The target is the anti-sigma factor antagonist from Amycolatopsis.

Target sequence, possibly one domain of the protein: MATAETGFSLTVSDGARVVVTGELDLVTSPKLQEALAELVEAGTPAIEADLTGVTFFDSSALNVLLQTQKLVGEREVTLTISPSRQVRRVIDLTGVAEQFTLA

Starting nanobody, numbered sequentially along the chain: QVQLVESGGGLVQAGGSLRLSCAASGYTFNVFFMGWYRQAPGKERELVAGINLENGDTYYADSVKGRFTISRDNAKNTVYLQMNSLKPEDTAVYYCAAIDSRYNMRAYWGQGTQVTVSS

Predicted structure:
Amino acid sequence: MATAETGFSLTVSDGARVVVTGELDLVTSPKLQEALAELVEAGTPAIEADLTGVTFFDSSALNVLLQTQKLVGEREVTLTISPSRQVRRVIDLTGVAEQFTLA
Amino acid sequence: QVQLVESGGGLVQAGGSLRLSCAASGYTFNVFFMGWYRQAPGKERELVAGINLENGDTYYADSVKGRFTISRDNAKNTVYLQMNSLKPEDTAVYYCAAIDSRYNMRAYWGQGTQVTVSS
Repeated sequence: MATAETGFSLTVSDGARVVVTGELDLVTSPKLQEALAELVEAGTPAIEADLTGVTFFDSSALNVLLQTQKLVGEREVTLTISPSRQVRRVIDLTGVAEQFTLA
Repeated sequence: QVQLVESGGGLVQAGGSLRLSCAASGYTFNVFFMGWYRQAPGKERELVAGINLENGDTYYADSVKGRFTISRDNAKNTVYLQMNSLKPEDTAVYYCAAIDSRYNMRAYWGQGTQVTVSS
């Protein structure tokens, strides 16, 4: 079981933009979940998830995105995801691309 | 390594049915998704039906909804695609894929099985 967060970075900017670099896995995905949930709770009308720097993306991370999309769909909030090649590949392979707004 | 063996393809008349199976073997402990993809000549490979093995959620392309059903047999690491009311447009090579949650979501592919639907 890997518990290291080497290379992981998450920042939130004033434009309601969450930027992630490195690995999104069972250990790090809760940080993404928390950041996105806070933006939704604050009533941020347009949230951007910049995942273009994500090099590892597992099923825990996919579940965070799906849960966040459900949450924003219950509100007047939009979520736009900028995927890395690996994130987009997983989204396409698992048939959930149409659930998201992808940039 | 994960090995996939598809079977059940063949020639069938329009309106008929076929059942494809895909048996996964080898190191399958971390496979979290299995799906059926098809590729007709001159076209891109498309996801037809899939199943998330962790939660049971299924996906179907719009073109097959109501006609195709994906199911699984966990004891054998096998998924099935029941294809009913087949149309000539369903003619393609059908591939099975399994996605491992490790190795950055590595996908393993079968060799493909031909489905031909005659009018």

All structures and outcomes here are computed rather than measured, with each effect on binding judged from a predicted complex and the score of its interface.

The first variant is p.Phe33Tyr, in the nanobody's CDR1, where Phe33 rests against target Thr94. It is predicted to bind far worse than the starting design, which remains the reference. No reliable binding pose emerges, so the reason is an inference: the added hydroxyl may find neither room nor a hydrogen-bond partner.

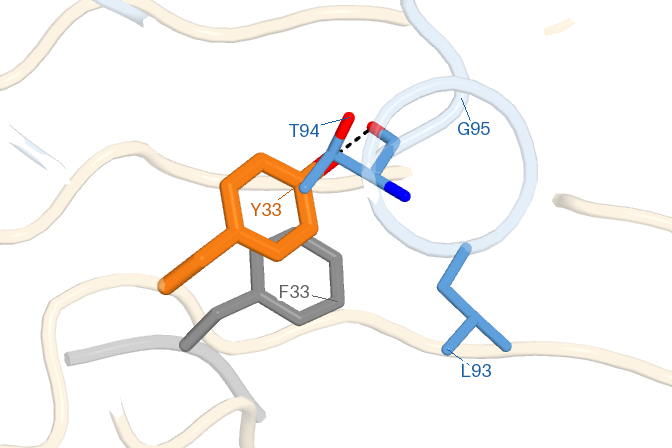
Close-up of p.Phe33Tyr, with the old side chain in gray, the new one in orange, and target Leu93, Thr94 and Gly95 in blue. The close-ups each come from a single predicted structure, whose polar contacts are dashed; the text follows the consensus of the predictions, so the two can differ.

In CDR2, p.Glu54Lys reverses the charge of a residue that only grazes target Ser59. The variant is inferior by the score, and its placement on the target is uncertain. Lysine cannot accept side-chain hydrogen bonds as glutamate can, which may matter beside a serine.

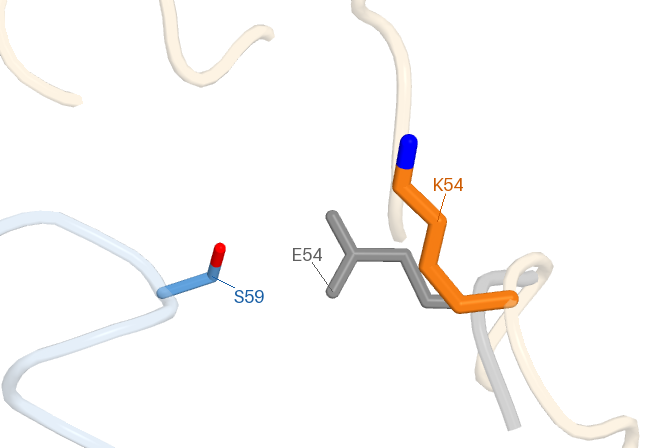
The p.Glu54Lys variant laid onto the reference pose, beside target Ser59.

The mutation p.Phe32Tyr adds a hydroxyl to the CDR1 ring that lies against target Ser59 and Thr94. It is computed to be strongly unfavorable. The complex has no dependable geometry, perhaps because the ring occupies a snug site with no space at its tip.

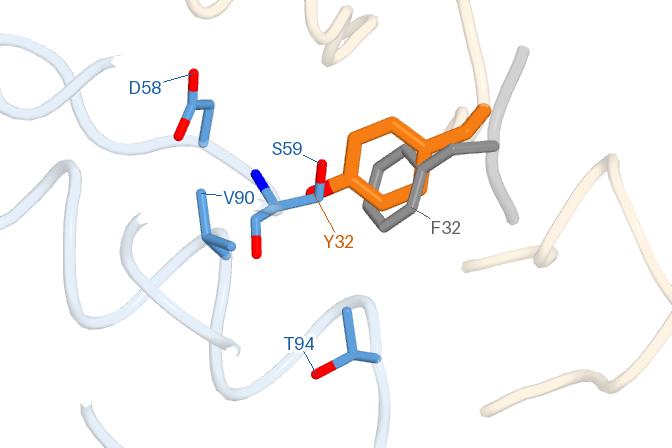
View of p.Phe32Tyr with target Asp58, Ser59, Val90 and Thr94.

With p.Phe33Pro, the aromatic ring touching target Thr94 gives way to proline. Predicted binding is much worse, and no pose can be trusted. Proline removes both packing surface and a backbone hydrogen-bond donor, so the local fold may suffer along with the contact.

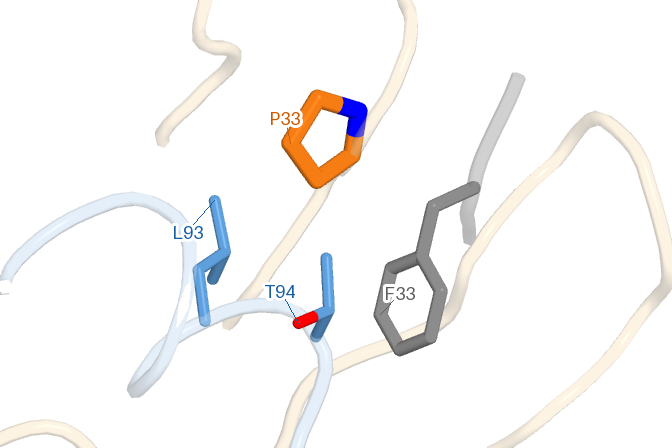
Target Leu93 and Thr94 beside p.Phe33Pro.

At the same position, p.Phe33Thr replaces the ring on target Thr94 with a small, branched, polar side chain. This variant is far inferior by the score and has no convincing pose. Together with tyrosine and proline, it suggests that the site needs both the size and the nonpolar character of phenylalanine.

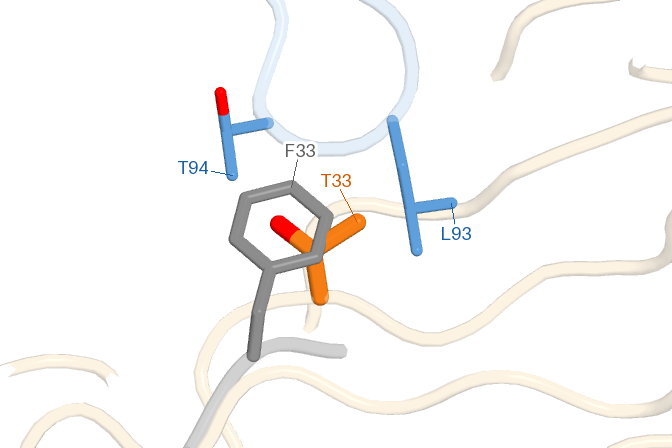
The p.Phe33Thr mutation near target Leu93 and Thr94.

In CDR3, p.Ile99Glu puts an acid in place of the isoleucine that meets target Leu93. The change is computed to be highly unfavorable, leaving the binding mode unresolved. A carboxylate held against leucine would probably shed water without gaining a polar partner in return.

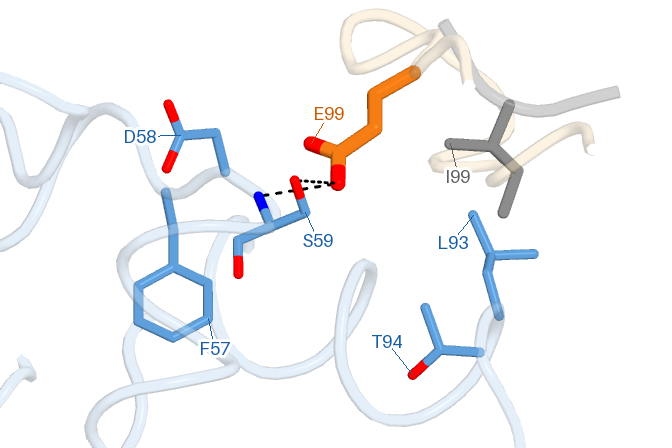
View of p.Ile99Glu with target Phe57, Asp58, Ser59, Leu93 and Thr94.

The pair p.Phe33Arg/p.Tyr59Trp alters the CDR1 contact with target Thr94 and a CDR2 contact with target Gly95. The variant is predicted to bind far worse and cannot be placed reliably. Losing Phe33 could be enough, given the other substitutions there, but the effect of the tryptophan cannot be separated.

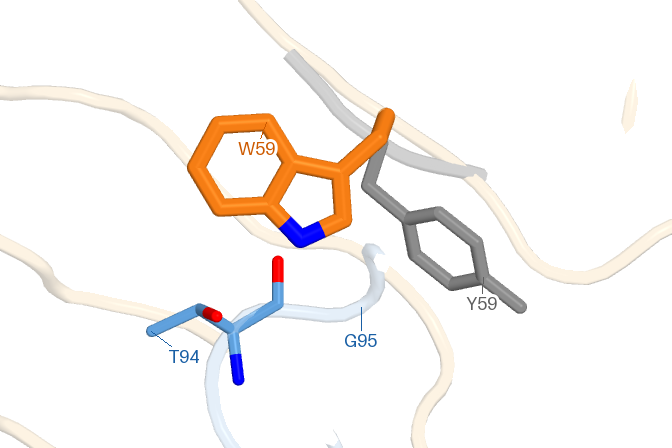
The p.Tyr59Trp mutation laid onto the reference pose, with target Thr94 and Gly95.

Next, p.Ile99Leu swaps the side chain against target Leu93 for its isomer. By the score it is inferior, and its pose is uncertain. Since size and hydrophobicity hardly change, the position of the branch seems to matter.

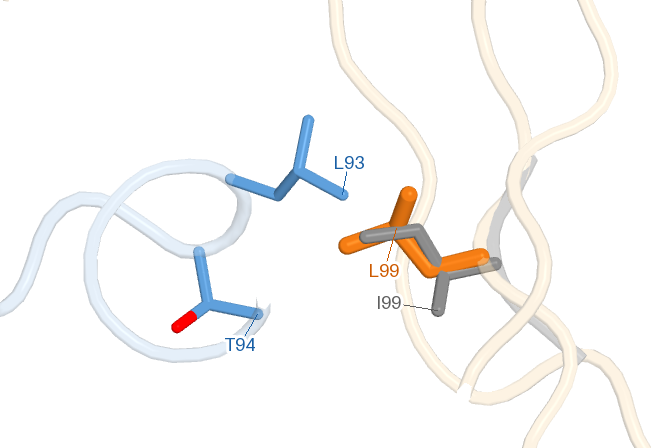
The p.Ile99Leu variant laid onto the reference pose, with target Leu93 and Thr94.

The mutation p.Ala107Trp enlarges a CDR3 residue that just brushes target Leu93. It is computed to be very unfavorable, and no well-defined complex results. A light contact need not mean spare room: the indole may collide with the target or with the nanobody's own loop.

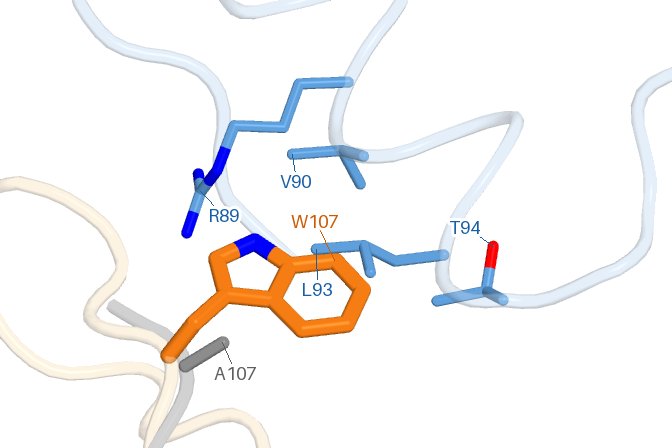
The p.Ala107Trp variant laid onto the reference pose, with target Arg89, Val90, Leu93 and Thr94.

Two CDR3 residues change in p.Ile99Tyr/p.Met105Lys. Ile99 contacts target Leu93, while Met105 lies against target Asp58, Ser59 and Val90 and hydrogen-bonds through its backbone to target Arg89. The variant is far inferior by the score, with no trustworthy pose. Extra bulk at 99, a partly buried charge at 105, or both could be responsible.

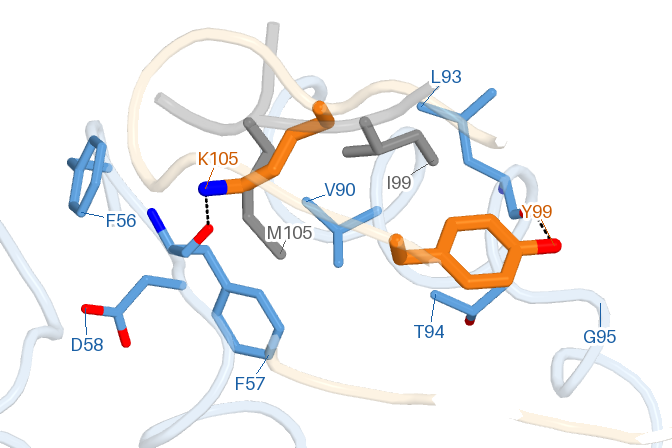
View of p.Ile99Tyr/p.Met105Lys with target Phe56, Phe57, Asp58, Val90, Leu93, Thr94 and Gly95.

With p.Ile99Val, the side chain touching target Leu93 becomes one carbon shorter. The nanobody is predicted to bind worse, and its position is again in doubt. Valine keeps the branching but may lack the reach. Like leucine, it costs less than glutamate, as expected of a hydrophobic site.

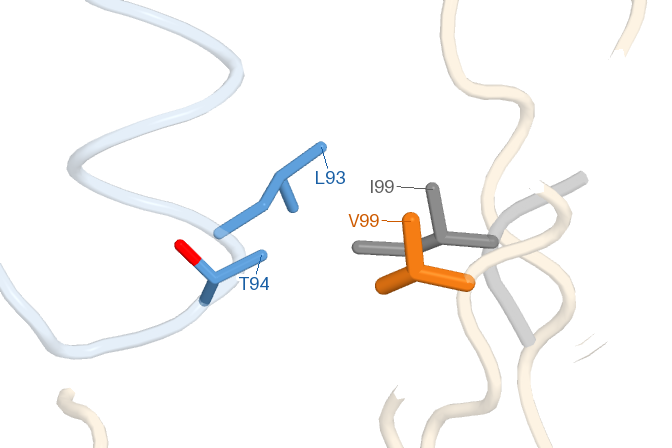
Target Leu93 and Thr94 beside p.Ile99Val.

The mutation p.Tyr103Asn changes a CDR3 residue with no consistent target contact. This variant is superior by the score and becomes the reference. Asn103 makes no lasting contact either, but nanobody Ser101 gains hydrogen bonds to the side chain and backbone of target Ser59. The benefit is probably indirect, arising from how the loop settles.

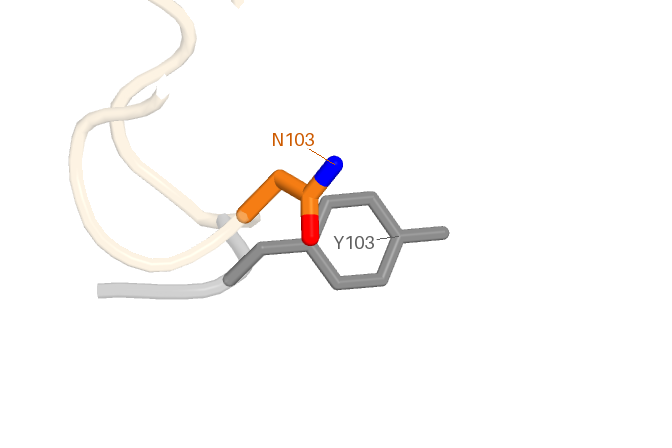
The p.Tyr103Asn mutation, with no target residue near enough to draw.

On that background comes p.Arg102Leu/p.Met105Phe. Arg102 skims target Leu26 and Phe56, while Met105 contacts target Asp58 and Val90 and bonds through its backbone to target Arg89. The pair is computed to be unfavorable and is dropped. Leu102 has no stable partner, whereas Phe105 keeps the methionine's contacts and adds target Phe57 and Ser59. Nanobody Asn52 gains a hydrogen bond to target Asn63, and nanobody Asp57 a salt bridge to target Lys70. However, nanobody Ser101 and Asn104 lose hydrogen bonds to target Ser59 and Gln86, respectively, which may outweigh the gains.

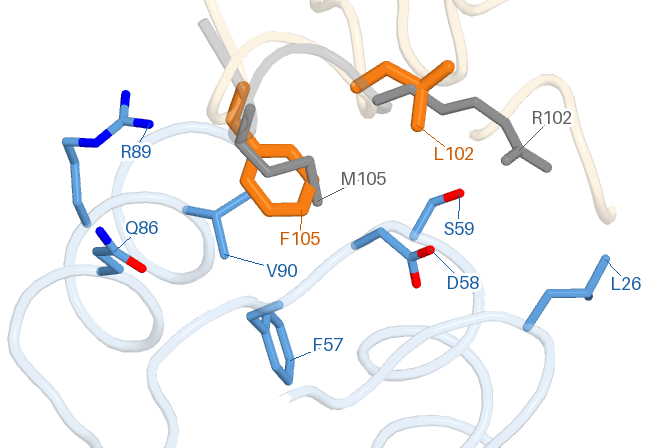
View of p.Arg102Leu/p.Met105Phe with target Leu26, Phe57, Asp58, Ser59, Gln86, Arg89 and Val90.

Back in CDR2, p.Asn55Ile replaces a polar residue that scarcely reaches target Asn63. The variant is predicted to bind far better and becomes the reference. Ile55 nestles against target Asn63 and Gln67, probably covering the carbon portions of these polar helix residues. Elsewhere, nanobody Phe33 gains contact with target Val96, and framework Leu47 takes over from nanobody Tyr59 on target Gly95. Framework Tyr37 moves its hydrogen bond from the backbone of target Leu93 to that of Thr94, and nanobody Ser101 loses its bond to the target Ser59 backbone. The whole interface appears to resettle.

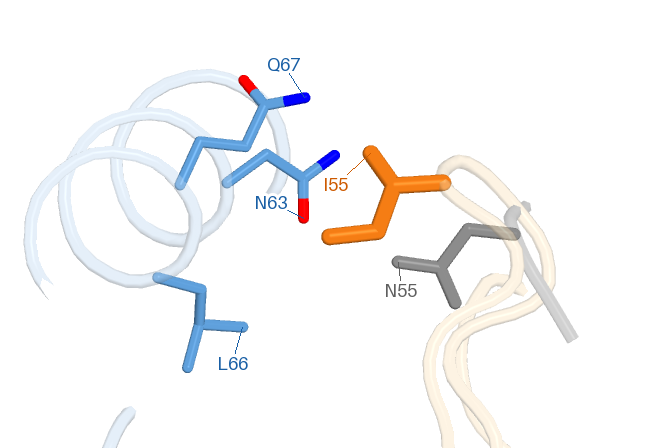
The p.Asn55Ile mutation with target Asn63, Leu66 and Gln67.

The mutation p.Asp57Arg reverses a CDR2 charge that, in this reference, forms a salt bridge with target Lys70. The result is far inferior by the score. Arg57 hydrogen-bonds to target Gln99 instead. In the nanobody, Tyr37 and Tyr59 return to their earlier partners, Phe33 and Leu47 lose their new ones, and Asn104 contacts target Phe56. Replacing attraction to the lysine with repulsion is the likely cause.

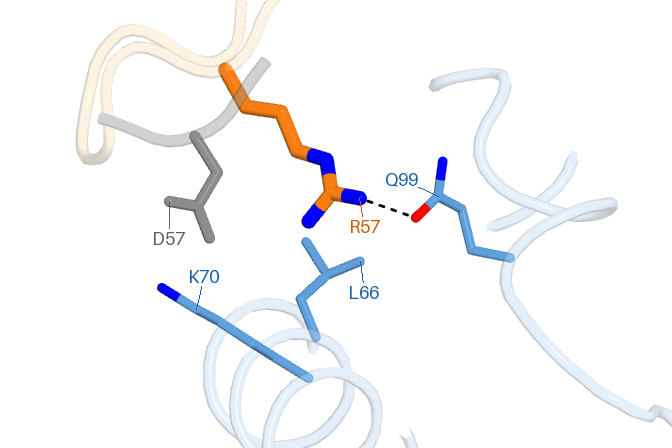
Target Leu66, Lys70 and Gln99 around p.Asp57Arg.

With p.Ile99Lys, the residue against target Leu93 takes a positive charge. Predicted binding is much worse, and no credible pose is found. Both signs of charge have now fared badly here, pointing to the cost of burying a charge against leucine.

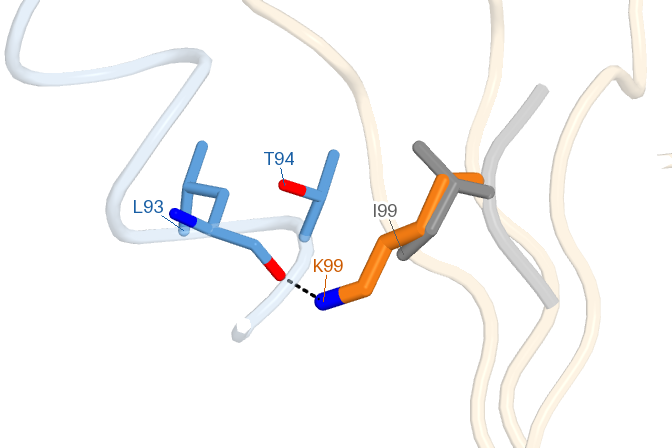
View of p.Ile99Lys with target Leu93 and Thr94.

The variant p.Ile55Gln places an amide where isoleucine lies along target Asn63 and Gln67. It is computed to be strongly unfavorable. Gln55 only grazes those residues, and nanobody Phe33, Leu47 and Tyr59 lose contact with target Val96, Gly95 and Leu66, respectively. With asparagine and glutamine both well behind isoleucine, compact nonpolar bulk seems to be what counts.

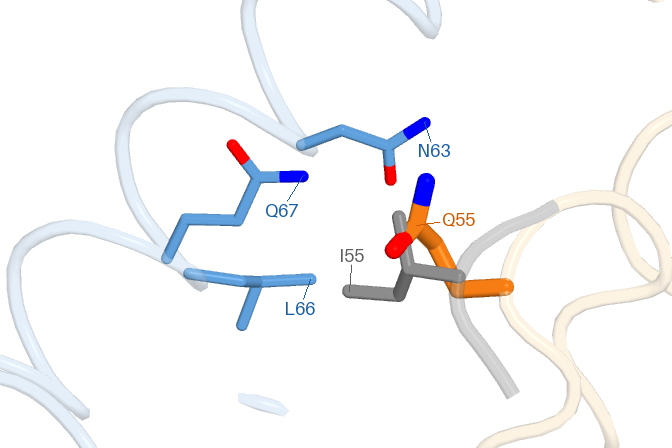
The p.Ile55Gln mutation beside target Asn63, Leu66 and Gln67.

The pair p.Glu54Gln/p.Ser101Thr changes a glutamate now hydrogen-bonded to target Ser59 and Asn63, and a serine now in only marginal contact with target Ser59. Superior by the score, this variant becomes the reference. Both new residues keep those contacts, and framework Leu47 also reaches target Val96. A neutral amide may be cheaper to bury than a carboxylate, but the contacts explain little, and neither mutation can be credited alone.

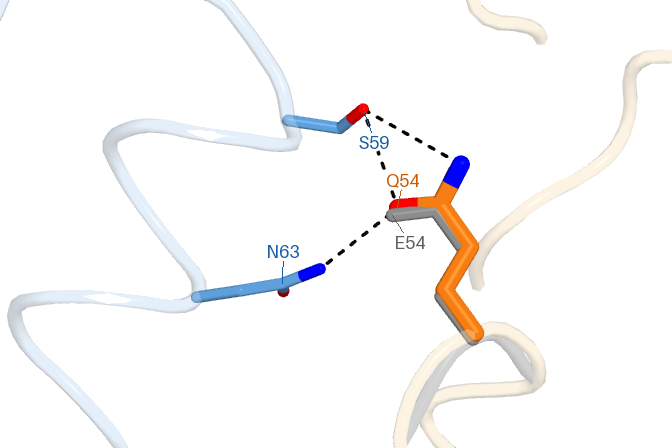
View of p.Glu54Gln with target Ser59 and Asn63.

The mutation p.Phe32Trp enlarges the ring that now sits against target Ser59, Leu62 and Thr94. The variant is predicted to bind far worse and is not kept. Trp32 touches the same residues, so the contacts do not explain the loss. As with tyrosine, a larger ring may strain a close fit.

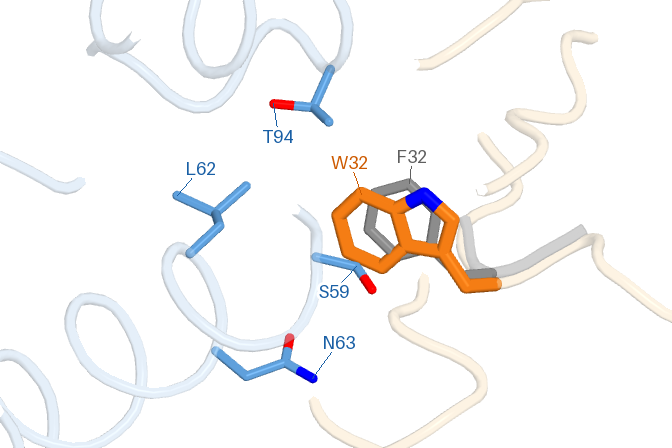
Target Ser59, Leu62, Asn63 and Thr94 around p.Phe32Trp.

The best design overall carries p.Glu54Gln/p.Asn55Ile/p.Ser101Thr/p.Tyr103Asn. It is predicted to bind far better than the start, with a confidently modelled interface.

Final sequence: QVQLVESGGGLVQAGGSLRLSCAASGYTFNVFFMGWYRQAPGKERELVAGINLQIGDTYYADSVKGRFTISRDNAKNTVYLQMNSLKPEDTAVYYCAAIDTRNNMRAYWGQGTQVTVSS

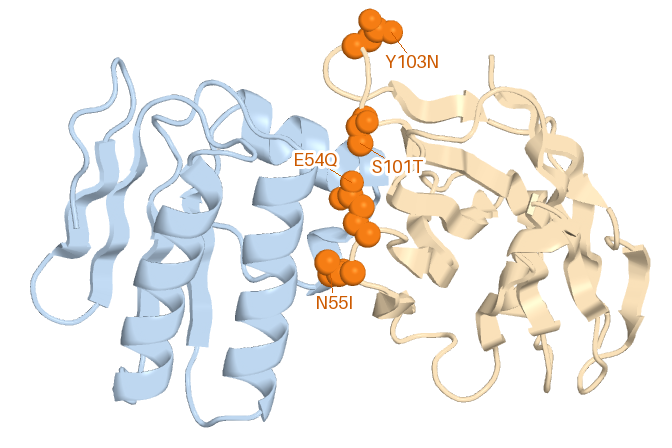
The final complex, with the target in pale blue, the nanobody in pale orange, and side chains that differ from the start as orange spheres.

Against this target, the predictions favor a closely fitted nonpolar core: nanobody Phe32 and Phe33 around target Thr94, Ile99 and a small Ala107 against target Leu93, and Met105 by target Val90. Framework Tyr37 and Leu47 extend that core along target residues 94 to 96, while the CDR3 backbone hydrogen-bonds to target Arg89. Away from direct contact, asparagine is preferred to tyrosine at nanobody position 103.

In CDR2, they favor hydrophobic Ile55 against target Asn63 and Gln67, hydrogen-bonding Asn52 and Gln54 toward target Asn63, and acidic Asp57 opposite target Lys70. The changes to avoid in the nanobody are larger rings at 32, replacement of Phe33, charge or altered shape at 99, bulk at 107, amides at 55, and positive charge at 54 or 57.